# An antibody Fv against a HEPN domain protein, replacement by replacement

A tryptophan in a loop is the most distinctive residue of this site on a HEPN domain-containing protein from Cyanophyceae. The helices around it supply lysines, arginines, acidic residues and patches of nonpolar surface. All structures and binding effects described here are predicted by computation, and none comes from a laboratory measurement.

Target sequence: MKPKSQKLIAKAQESYQAAQVLNEQGFYDFAASRAYYGMFYIAEAFLWEQDLTFSSHGAVIAAFGRDIAKKWIVPLEFHRFLINAQNKRATADYSVDDDLKITDVEVEILLDHCQQFISFATENL

Starting heavy and light variable domains: VH: QVQLVQSGAEVKKPGSSVKVSCKASGGTSKSYSASWVRQAPGQGLEYLGEVAALDGKTNYNKKFKGRVTITADKSTSTAYMELSSLRSEDTAVYYCARTEPSKDPYEEGKQYWGQGTMVTVSS VL: DVVMTQSPLSLPVTLGQPASISCRSSQSLELFDGNSDLNWFQQRPGQSPRRLIYKASTRDSGVPDRFSGSGSGTDFTLKISRVEAEDVGVYYCMQDLGAPATFGQGTKLEIK

In silico complex, binder last:
Amino acid sequence: MKPKSQKLIAKAQESYQAAQVLNEQGFYDFAASRAYYGMFYIAEAFLWEQDLTFSSHGAVIAAFGRDIAKKWIVPLEFHRFLINAQNKRATADYSVDDDLKITDVEVEILLDHCQQFISFATENL
Amino acid sequence: QVQLVQSGAEVKKPGSSVKVSCKASGGTSKSYSASWVRQAPGQGLEYLGEVAALDGKTNYNKKFKGRVTITADKSTSTAYMELSSLRSEDTAVYYCARTEPSKDPYEEGKQYWGQGTMVTVSS
Amino acid sequence: DVVMTQSPLSLPVTLGQPASISCRSSQSLELFDGNSDLNWFQQRPGQSPRRLIYKASTRDSGVPDRFSGSGSGTDFTLKISRVEAEDVGVYYCMQDLGAPATFGQGTKLEIK
């Protein structure tokens, strides 16, 4: 495992812990955002192991699908998890519409997916 | 511009092994993938497997698992496919293909093909 | 393994006329980003295969625009708007979503 990948995993663990605290305090929008970043840093770690880096979230997510998930380096459904998490983060960061508020159930799903990303990276990188 | 040149035709006896090489010229990426496809006379295409040149990770068609080994030598820009325990039904043209990674993650990388190597397995 | 089924297997066409080749997969090739991982290859007589189309409908670099791909999920079509003499050969669909990658049986295009 490359040093930058180790740092990205550690950053993902910190982001996951922050999301847990925010969730416990009822800050579901912020918790969803931190859970997404946890998964995003893991995606970057897998890409970095292939000497790949990208300058935007969309490019990272697309490359994670093309170069990691479709190559069976991670479960294919992790690409779906990351896409869904990005959509929830976009809603959480920019929407003030009460009908679009992130629920505690949705945060718990994002935390579960984020934990799966971190555990998989720790065991397989 | 990348060109792939494969090693020459081979005639082998059943039970032996063959190792086909595929050398790239003009390629500059170290993160390319090399894949191998075969075609028996008068038949369609069949995937054998691939290797990621950067870290040597492989993915094999289970039909050939245990008999096929695919490797890449970065220092010579050469990929290899070795098939062991040859049988008459392994008689085919073996093609290598190289996919260069695209910097645009929304596009597939450029794909290059070797000229093919005829392997004949006969007693 | 994902089974790829092409139709027809033999396709005689008059020069300048359209051609259409069908490919069906035994399971969906749609990925979560909405793309279908379906490729089309051309193999001219005595030559190596050449990729024409990837992601069901995207032409590879240098492929003439008379070639077009369509379809999603399990049903896909390659069309040639006006067949030219150099289009003679065998056409294969291929999926690389399910392991292992698998090809259709091939469609032999000939000028009649």

Residues are numbered sequentially along each chain, without an antibody numbering scheme. At the start, heavy Asn59 and light Ala99 rest against the tryptophan, target Trp72, while the CDR-H3 backbone hydrogen-bonds to target Arg66. Each step is compared with the parent sequence, meaning the best design up to that point.

## 1. Light Ala99Phe

Does light Ala99Phe reduce how well the binder holds onto the target?

No, the predicted hold is about the same, and the parent sequence stays. Alanine and phenylalanine at this CDR-L3 position both lie against target Trp72, and in the variant light Phe32 also meets target His79. There seems to be room for a ring here, but no clear reward for it.

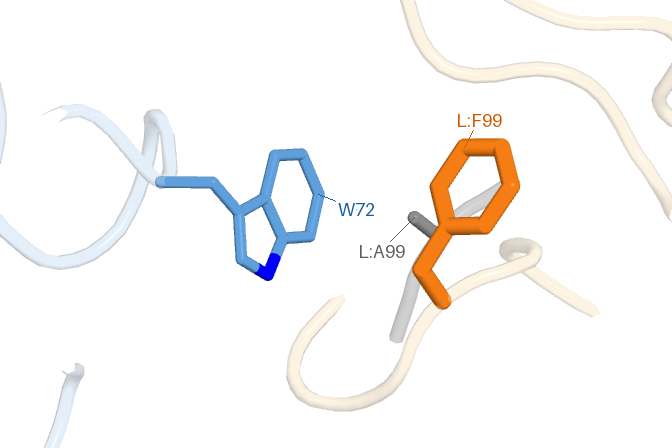
Light Ala99Phe is shown beside target Trp72, with the old side chain gray, the new one orange and the target blue. In every panel, a dashed line is a polar contact in that particular model; the discussion ignores those that don't recur across predictions.

## 2. Heavy Pro105Thr

Should heavy Pro105Thr go into the affinity-maturation round?

No; it is predicted to undermine binding and is set aside. This CDR-H3 proline nestles against target Phe54, Ala59, Ala62 and Ala63, whereas the threonine variant cannot be placed reliably. Proline's compact nonpolar ring probably suits the alanine-rich surface, and its restricted backbone may also steady the loop.

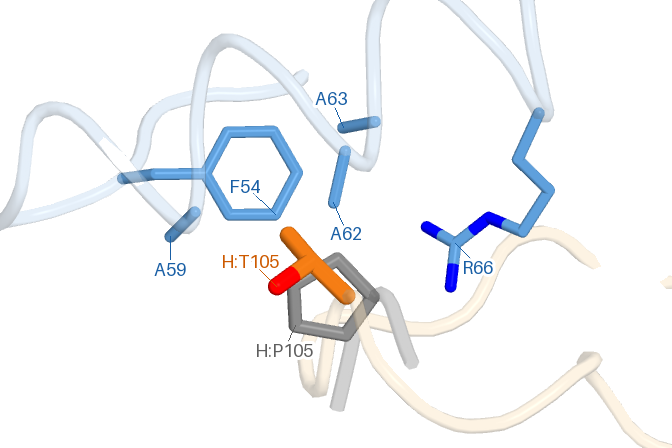
Heavy Pro105Thr is shown with target Phe54, Ala59, Ala62, Ala63 and Arg66.

## 3. Heavy Leu54Val/light Leu31Asp

Does heavy Leu54Val/light Leu31Asp hurt binding?

No, the pair is predicted to help, and both replacements enter the parent sequence. In CDR-L1, light Leu31 only grazes target Lys70, Leu76 and His79, while aspartate lies against Lys70 and forms a salt bridge with it. Heavy Glu108 loses its own bridge to that lysine. In CDR-H2, the shorter valine keeps leucine's contact with target Gln50 but gives up Asp51. The new charge pairing is a plausible source of the gain, though neither replacement is tested alone.

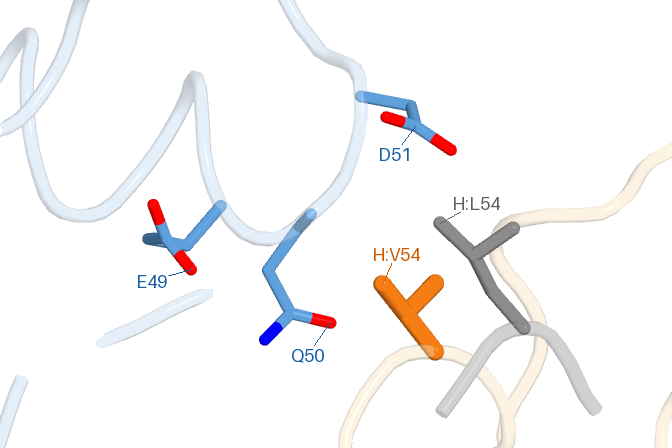
Heavy Leu54Val is shown with target Glu49, Gln50 and Asp51.

## 4. Heavy Asn59Val/Asp104Trp

In which direction does heavy Asn59Val/Asp104Trp push binding?

Sharply downward in the prediction, so neither is kept. In the parent sequence, heavy Asn59 of CDR-H2 leans on target Trp72, and heavy Asp104 of CDR-H3 makes a backbone hydrogen bond to target Arg66. The variant yields no trustworthy bound arrangement. A bulky tryptophan might distort CDR-H3, or a branched valine might fit poorly beside target Trp72, but the two effects cannot be separated.

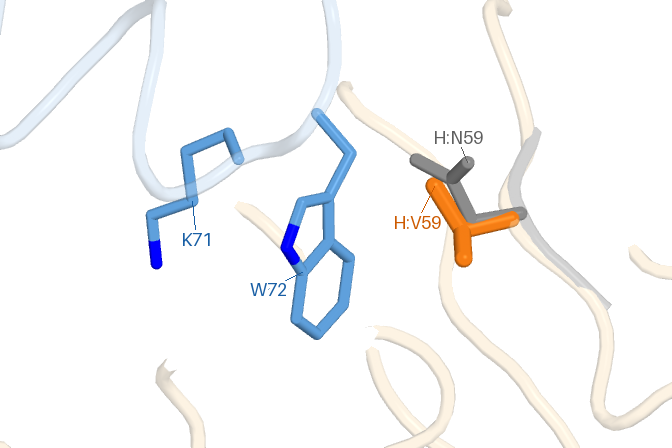
Heavy Asn59Val is shown near target Lys71 and Trp72, with the variant laid onto the earlier design's pose.

## 5. Light Gly98His

Does light Gly98His confer improved recognition of the target?

Yes, predicted recognition improves, and the histidine joins the parent sequence. Glycine at this CDR-L3 position just brushes target Trp72, and histidine brushes both Trp72 and Leu76. Such faint contacts do not explain the gain. Replacing a flexible glycine may help the loop hold its shape, but that is conjecture.

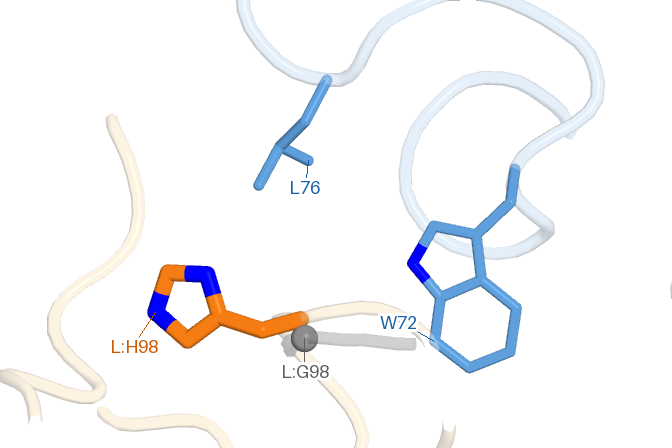
Light Gly98His is shown with target Trp72 and Leu76.

## 6. Heavy Pro101Asp

How does heavy Pro101Asp rate as a modification?

Very harmful to binding, the prediction says, and it is dropped. This CDR-H3 proline has only glancing contact with target Leu52, Arg66 and Asp67. Aspartate puts a negative charge close to target Asp67, and heavy Ser31 loses its hydrogen bond to the backbone of target Gln50. Repulsion is a likely cause, perhaps compounded by a looser loop.

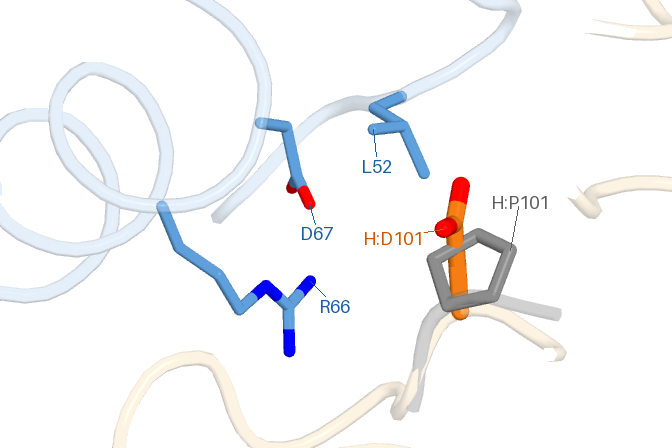
Heavy Pro101Asp is shown with target Leu52, Arg66 and Asp67.

## 7. Heavy Pro105Phe/light Ala99Pro

Does heavy Pro105Phe/light Ala99Pro loosen the binder's hold on the target?

Yes, the computed hold is greatly reduced, and the parent sequence stands. Heavy Pro105 fits against target Phe54 and the nearby alanines, and light Ala99 against target Trp72, but the variant's placement is too uncertain to assign contacts. Phenylalanine may be too large for the alanine patch, and proline may strain CDR-L3. Step 2 makes the heavy replacement suspect without clearing the light one.

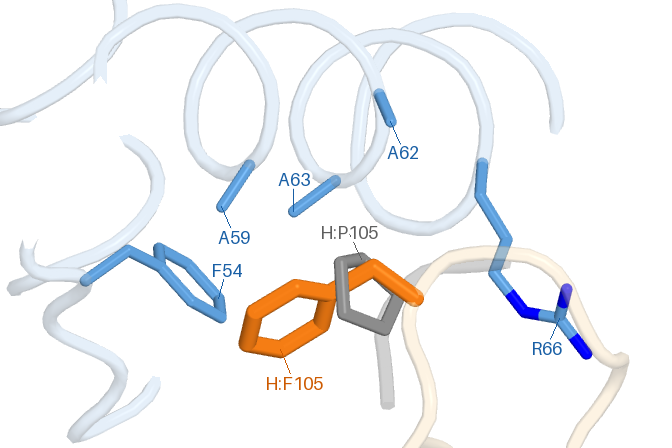
Heavy Pro105Phe is shown with target Phe54, Ala59, Ala62, Ala63 and Arg66.

## 8. Light Asp37Tyr

Does light Asp37Tyr belong in the affinity-maturation round?

It is optional; modelled binding seems unaffected, and the aspartate stays. Tyrosine at this CDR-L1 position still touches target Lys70 but cannot make aspartate's salt bridge. Meanwhile, light Asp31 gains a hydrogen bond to target His79, and light Phe32 trades target Leu76 and His79 for Ile83 and Asn84. These gains and losses may roughly cancel.

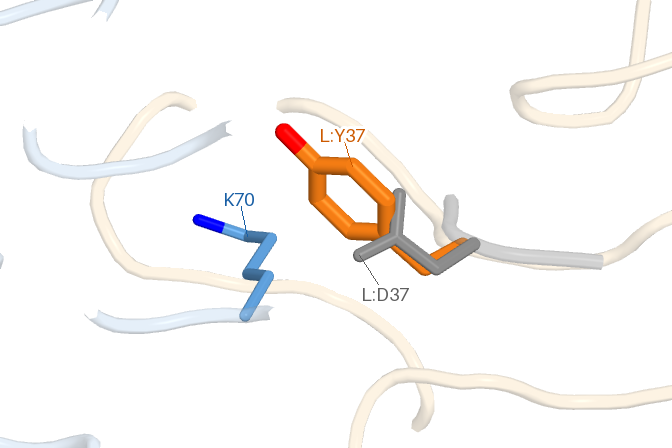
Light Asp37Tyr is shown with target Lys70.

## 9. Light Leu97Tyr

Does light Leu97Tyr hurt binding?

No, predicted binding is essentially unchanged, and the parent sequence keeps leucine. Either residue at this CDR-L3 position rests against target Lys70 and Leu76 and makes a backbone hydrogen bond to target Trp72. Light Phe32 loses contact with target Leu76 at no evident cost. Tyrosine appears able to cover the same surface as leucine.

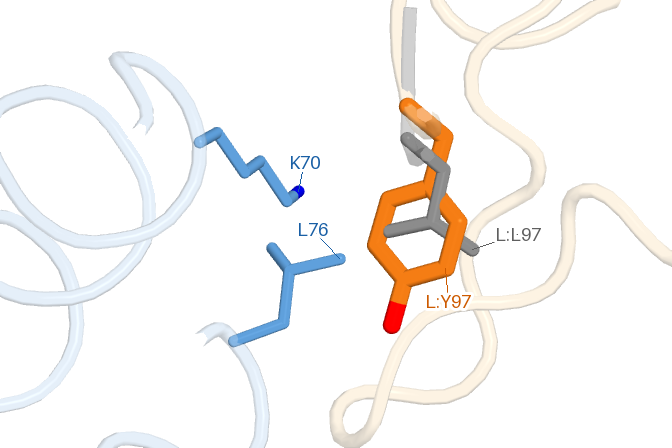
Light Leu97Tyr is shown with target Lys70 and Leu76.

## 10. Light Leu97Val

Which way does light Leu97Val push binding?

Steeply downward, as computed, so leucine is retained. Valine only skims target Trp72 and Leu76, giving up leucine's close fit against Lys70 and Leu76 along with the backbone hydrogen bond. Light Asp37 also stops pressing against target Lys70. Since leucine and tyrosine both serve, the position probably needs reach, which a short side chain branched next to the backbone lacks.

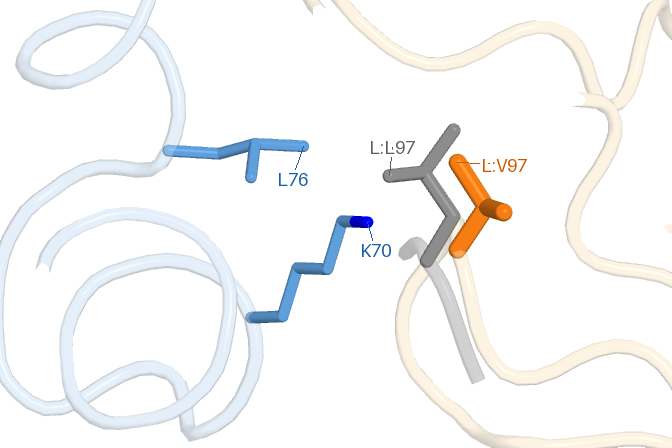
Light Leu97Val is shown with target Lys70 and Leu76.

## 11. Heavy Ser31Val/light Asp31Gln

Does heavy Ser31Val/light Asp31Gln improve recognition of the target?

No, predicted recognition becomes far worse, and both are discarded. In the parent sequence, heavy Ser31 of CDR-H1 hydrogen-bonds to the backbone of target Gln50, and light Asp31 pairs with target Lys70. No dependable structure of the complex emerges for the variant. Valine lacks the hydroxyl and glutamine lacks the charge, so either loss, or both, could be responsible.

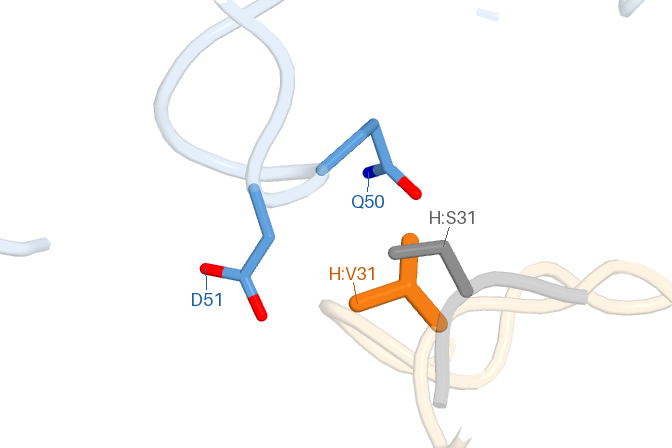
Heavy Ser31Val is shown near target Gln50 and Asp51, with the variant laid onto the earlier design's pose.

## 12. Light Ser36Asn

How does light Ser36Asn rate for its effect on binding?

Most likely neutral, by the prediction, and it is not carried forward. Neither serine nor asparagine at this CDR-L1 position keeps up a contact with the target, so exchanging these small polar residues presumably changes little at the interface.

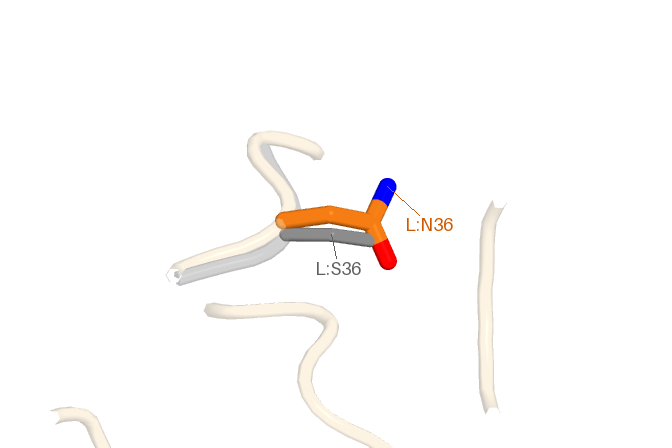
Light Ser36Asn is shown with no target residue close enough to be drawn.

## 13. Heavy Val54Lys

Does heavy Val54Lys reduce how well the binder holds on?

Yes, the predicted hold is reduced, and valine remains. Valine sits against target Gln50, whereas lysine turns to target Asp51 and forms a salt bridge. A surface salt bridge often barely repays the cost of displacing water and ordering a long side chain, and here it may not make up for the lost contact.

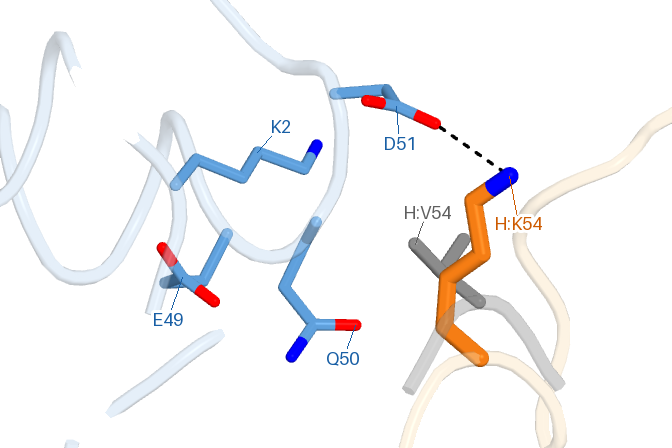
Heavy Val54Lys is shown with target Lys2, Glu49, Gln50 and Asp51.

## 14. Heavy Ser33Gln

Should heavy Ser33Gln be taken into affinity maturation?

No; it is expected to undermine binding and is left out. Serine at this CDR-H1 position hardly reaches target Lys71, while glutamine lies against it and adds a hydrogen bond. Heavy Ser31 and Glu50 gain contacts with target Gln50 and Trp72, respectively, and heavy Lys57 moves its hydrogen bond from the backbone of target Asn124 to that of Ile73. However, heavy Asp55 loses its hydrogen bond to target Gln50, and heavy Pro105 leaves target Ala62. The longer side chain may shift its neighbors unfavorably, though the contacts alone do not settle the matter.

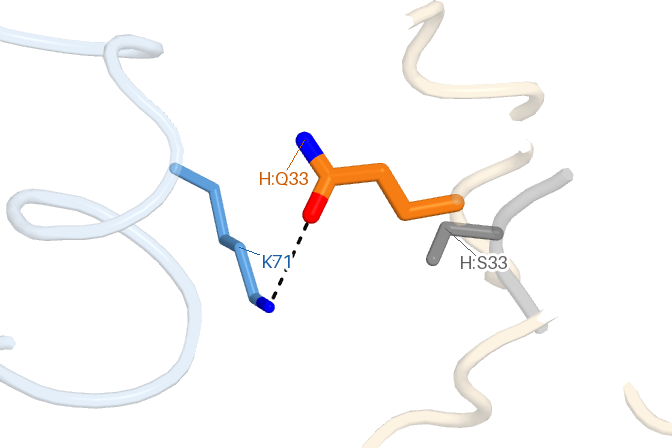
Heavy Ser33Gln is shown with target Lys71.

## 15. Heavy Asp55Phe/light Ala101Leu

Does heavy Asp55Phe/light Ala101Leu hurt binding?

No, it is predicted to help, and both replacements are kept. In CDR-H2, heavy Asp55 hydrogen-bonds to target Gln50 but sits near the like charge of Glu49. Phenylalanine removes that charge and settles among target Phe46, Glu49, Gln50, Ile68, Ile73 and Leu125. In CDR-L3, leucine makes full contact with target Trp72, which alanine scarcely reaches.

Heavy Ser31, Val54 and Lys57 also gain contacts with target Gln50, Glu49 and Ile73, respectively. In exchange, heavy Lys57 and Tyr106 lose their hydrogen bonds to the backbones of target Asn124 and Gly58, and heavy Pro105 parts from target Ala62. Burying more nonpolar surface and relieving repulsion probably outweigh these losses, although each replacement's share is unknown.

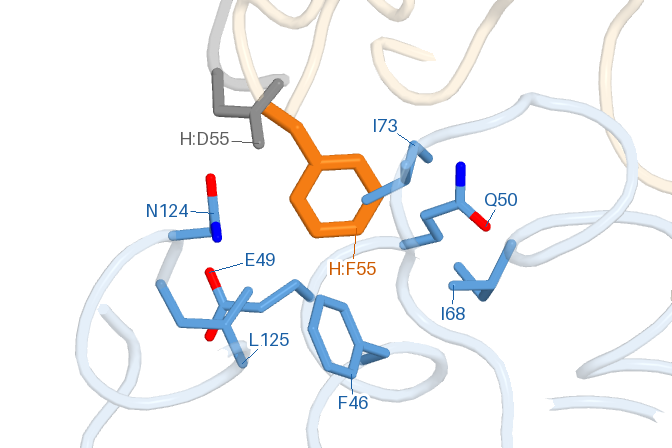
Heavy Asp55Phe is shown with target Phe46, Glu49, Gln50, Ile68, Ile73, Asn124 and Leu125, with the old binder laid onto the new pose.

## What does this target want from a binder?

The best design of the series comes from step 15 and is predicted, with a confidently modelled interface, to bind far better than the start. It carries heavy Leu54Val/Asp55Phe and light Leu31Asp/Gly98His/Ala101Leu.

Final sequence: VH: QVQLVQSGAEVKKPGSSVKVSCKASGGTSKSYSASWVRQAPGQGLEYLGEVAAVFGKTNYNKKFKGRVTITADKSTSTAYMELSSLRSEDTAVYYCARTEPSKDPYEEGKQYWGQGTMVTVSS VL: DVVMTQSPLSLPVTLGQPASISCRSSQSLEDFDGNSDLNWFQQRPGQSPRRLIYKASTRDSGVPDRFSGSGSGTDFTLKISRVEAEDVGVYYCMQDLHAPLTFGQGTKLEIK

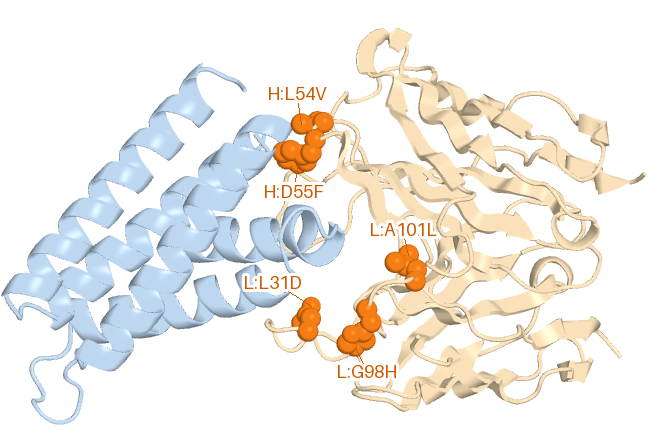
The whole final complex is shown with the target pale blue, the binder pale orange and the side chains that differ from the start as orange spheres.

The predictions favor covering the target's nonpolar surfaces with side chains of matching size. Heavy Pro105 suits the patch around target Phe54, and light position 97 needs the reach of leucine or tyrosine to meet target Lys70 and Leu76. Heavy Phe55, in the patch around target Phe46, is favored as a pair with light Leu101, which joins heavy Glu50, heavy Asn59 and light Ala99 around target Trp72. Histidine is preferred to glycine at light position 98, for unclear reasons.

On the polar side, the favored design offers light Asp31 and Asp37 to target Lys70, although tyrosine can stand in for Asp37. It also keeps the CDR-H3 backbone bonded to target Arg66, and heavy Ser31 to the backbone of target Gln50.

The predictions argue against placing an acid beside target Asp67, replacing heavy Pro101 or Pro105, and shortening light Leu97 to valine. They also disfavor lysine at heavy position 54 and glutamine at heavy position 33, where a new salt bridge or hydrogen bond comes with weaker computed binding overall.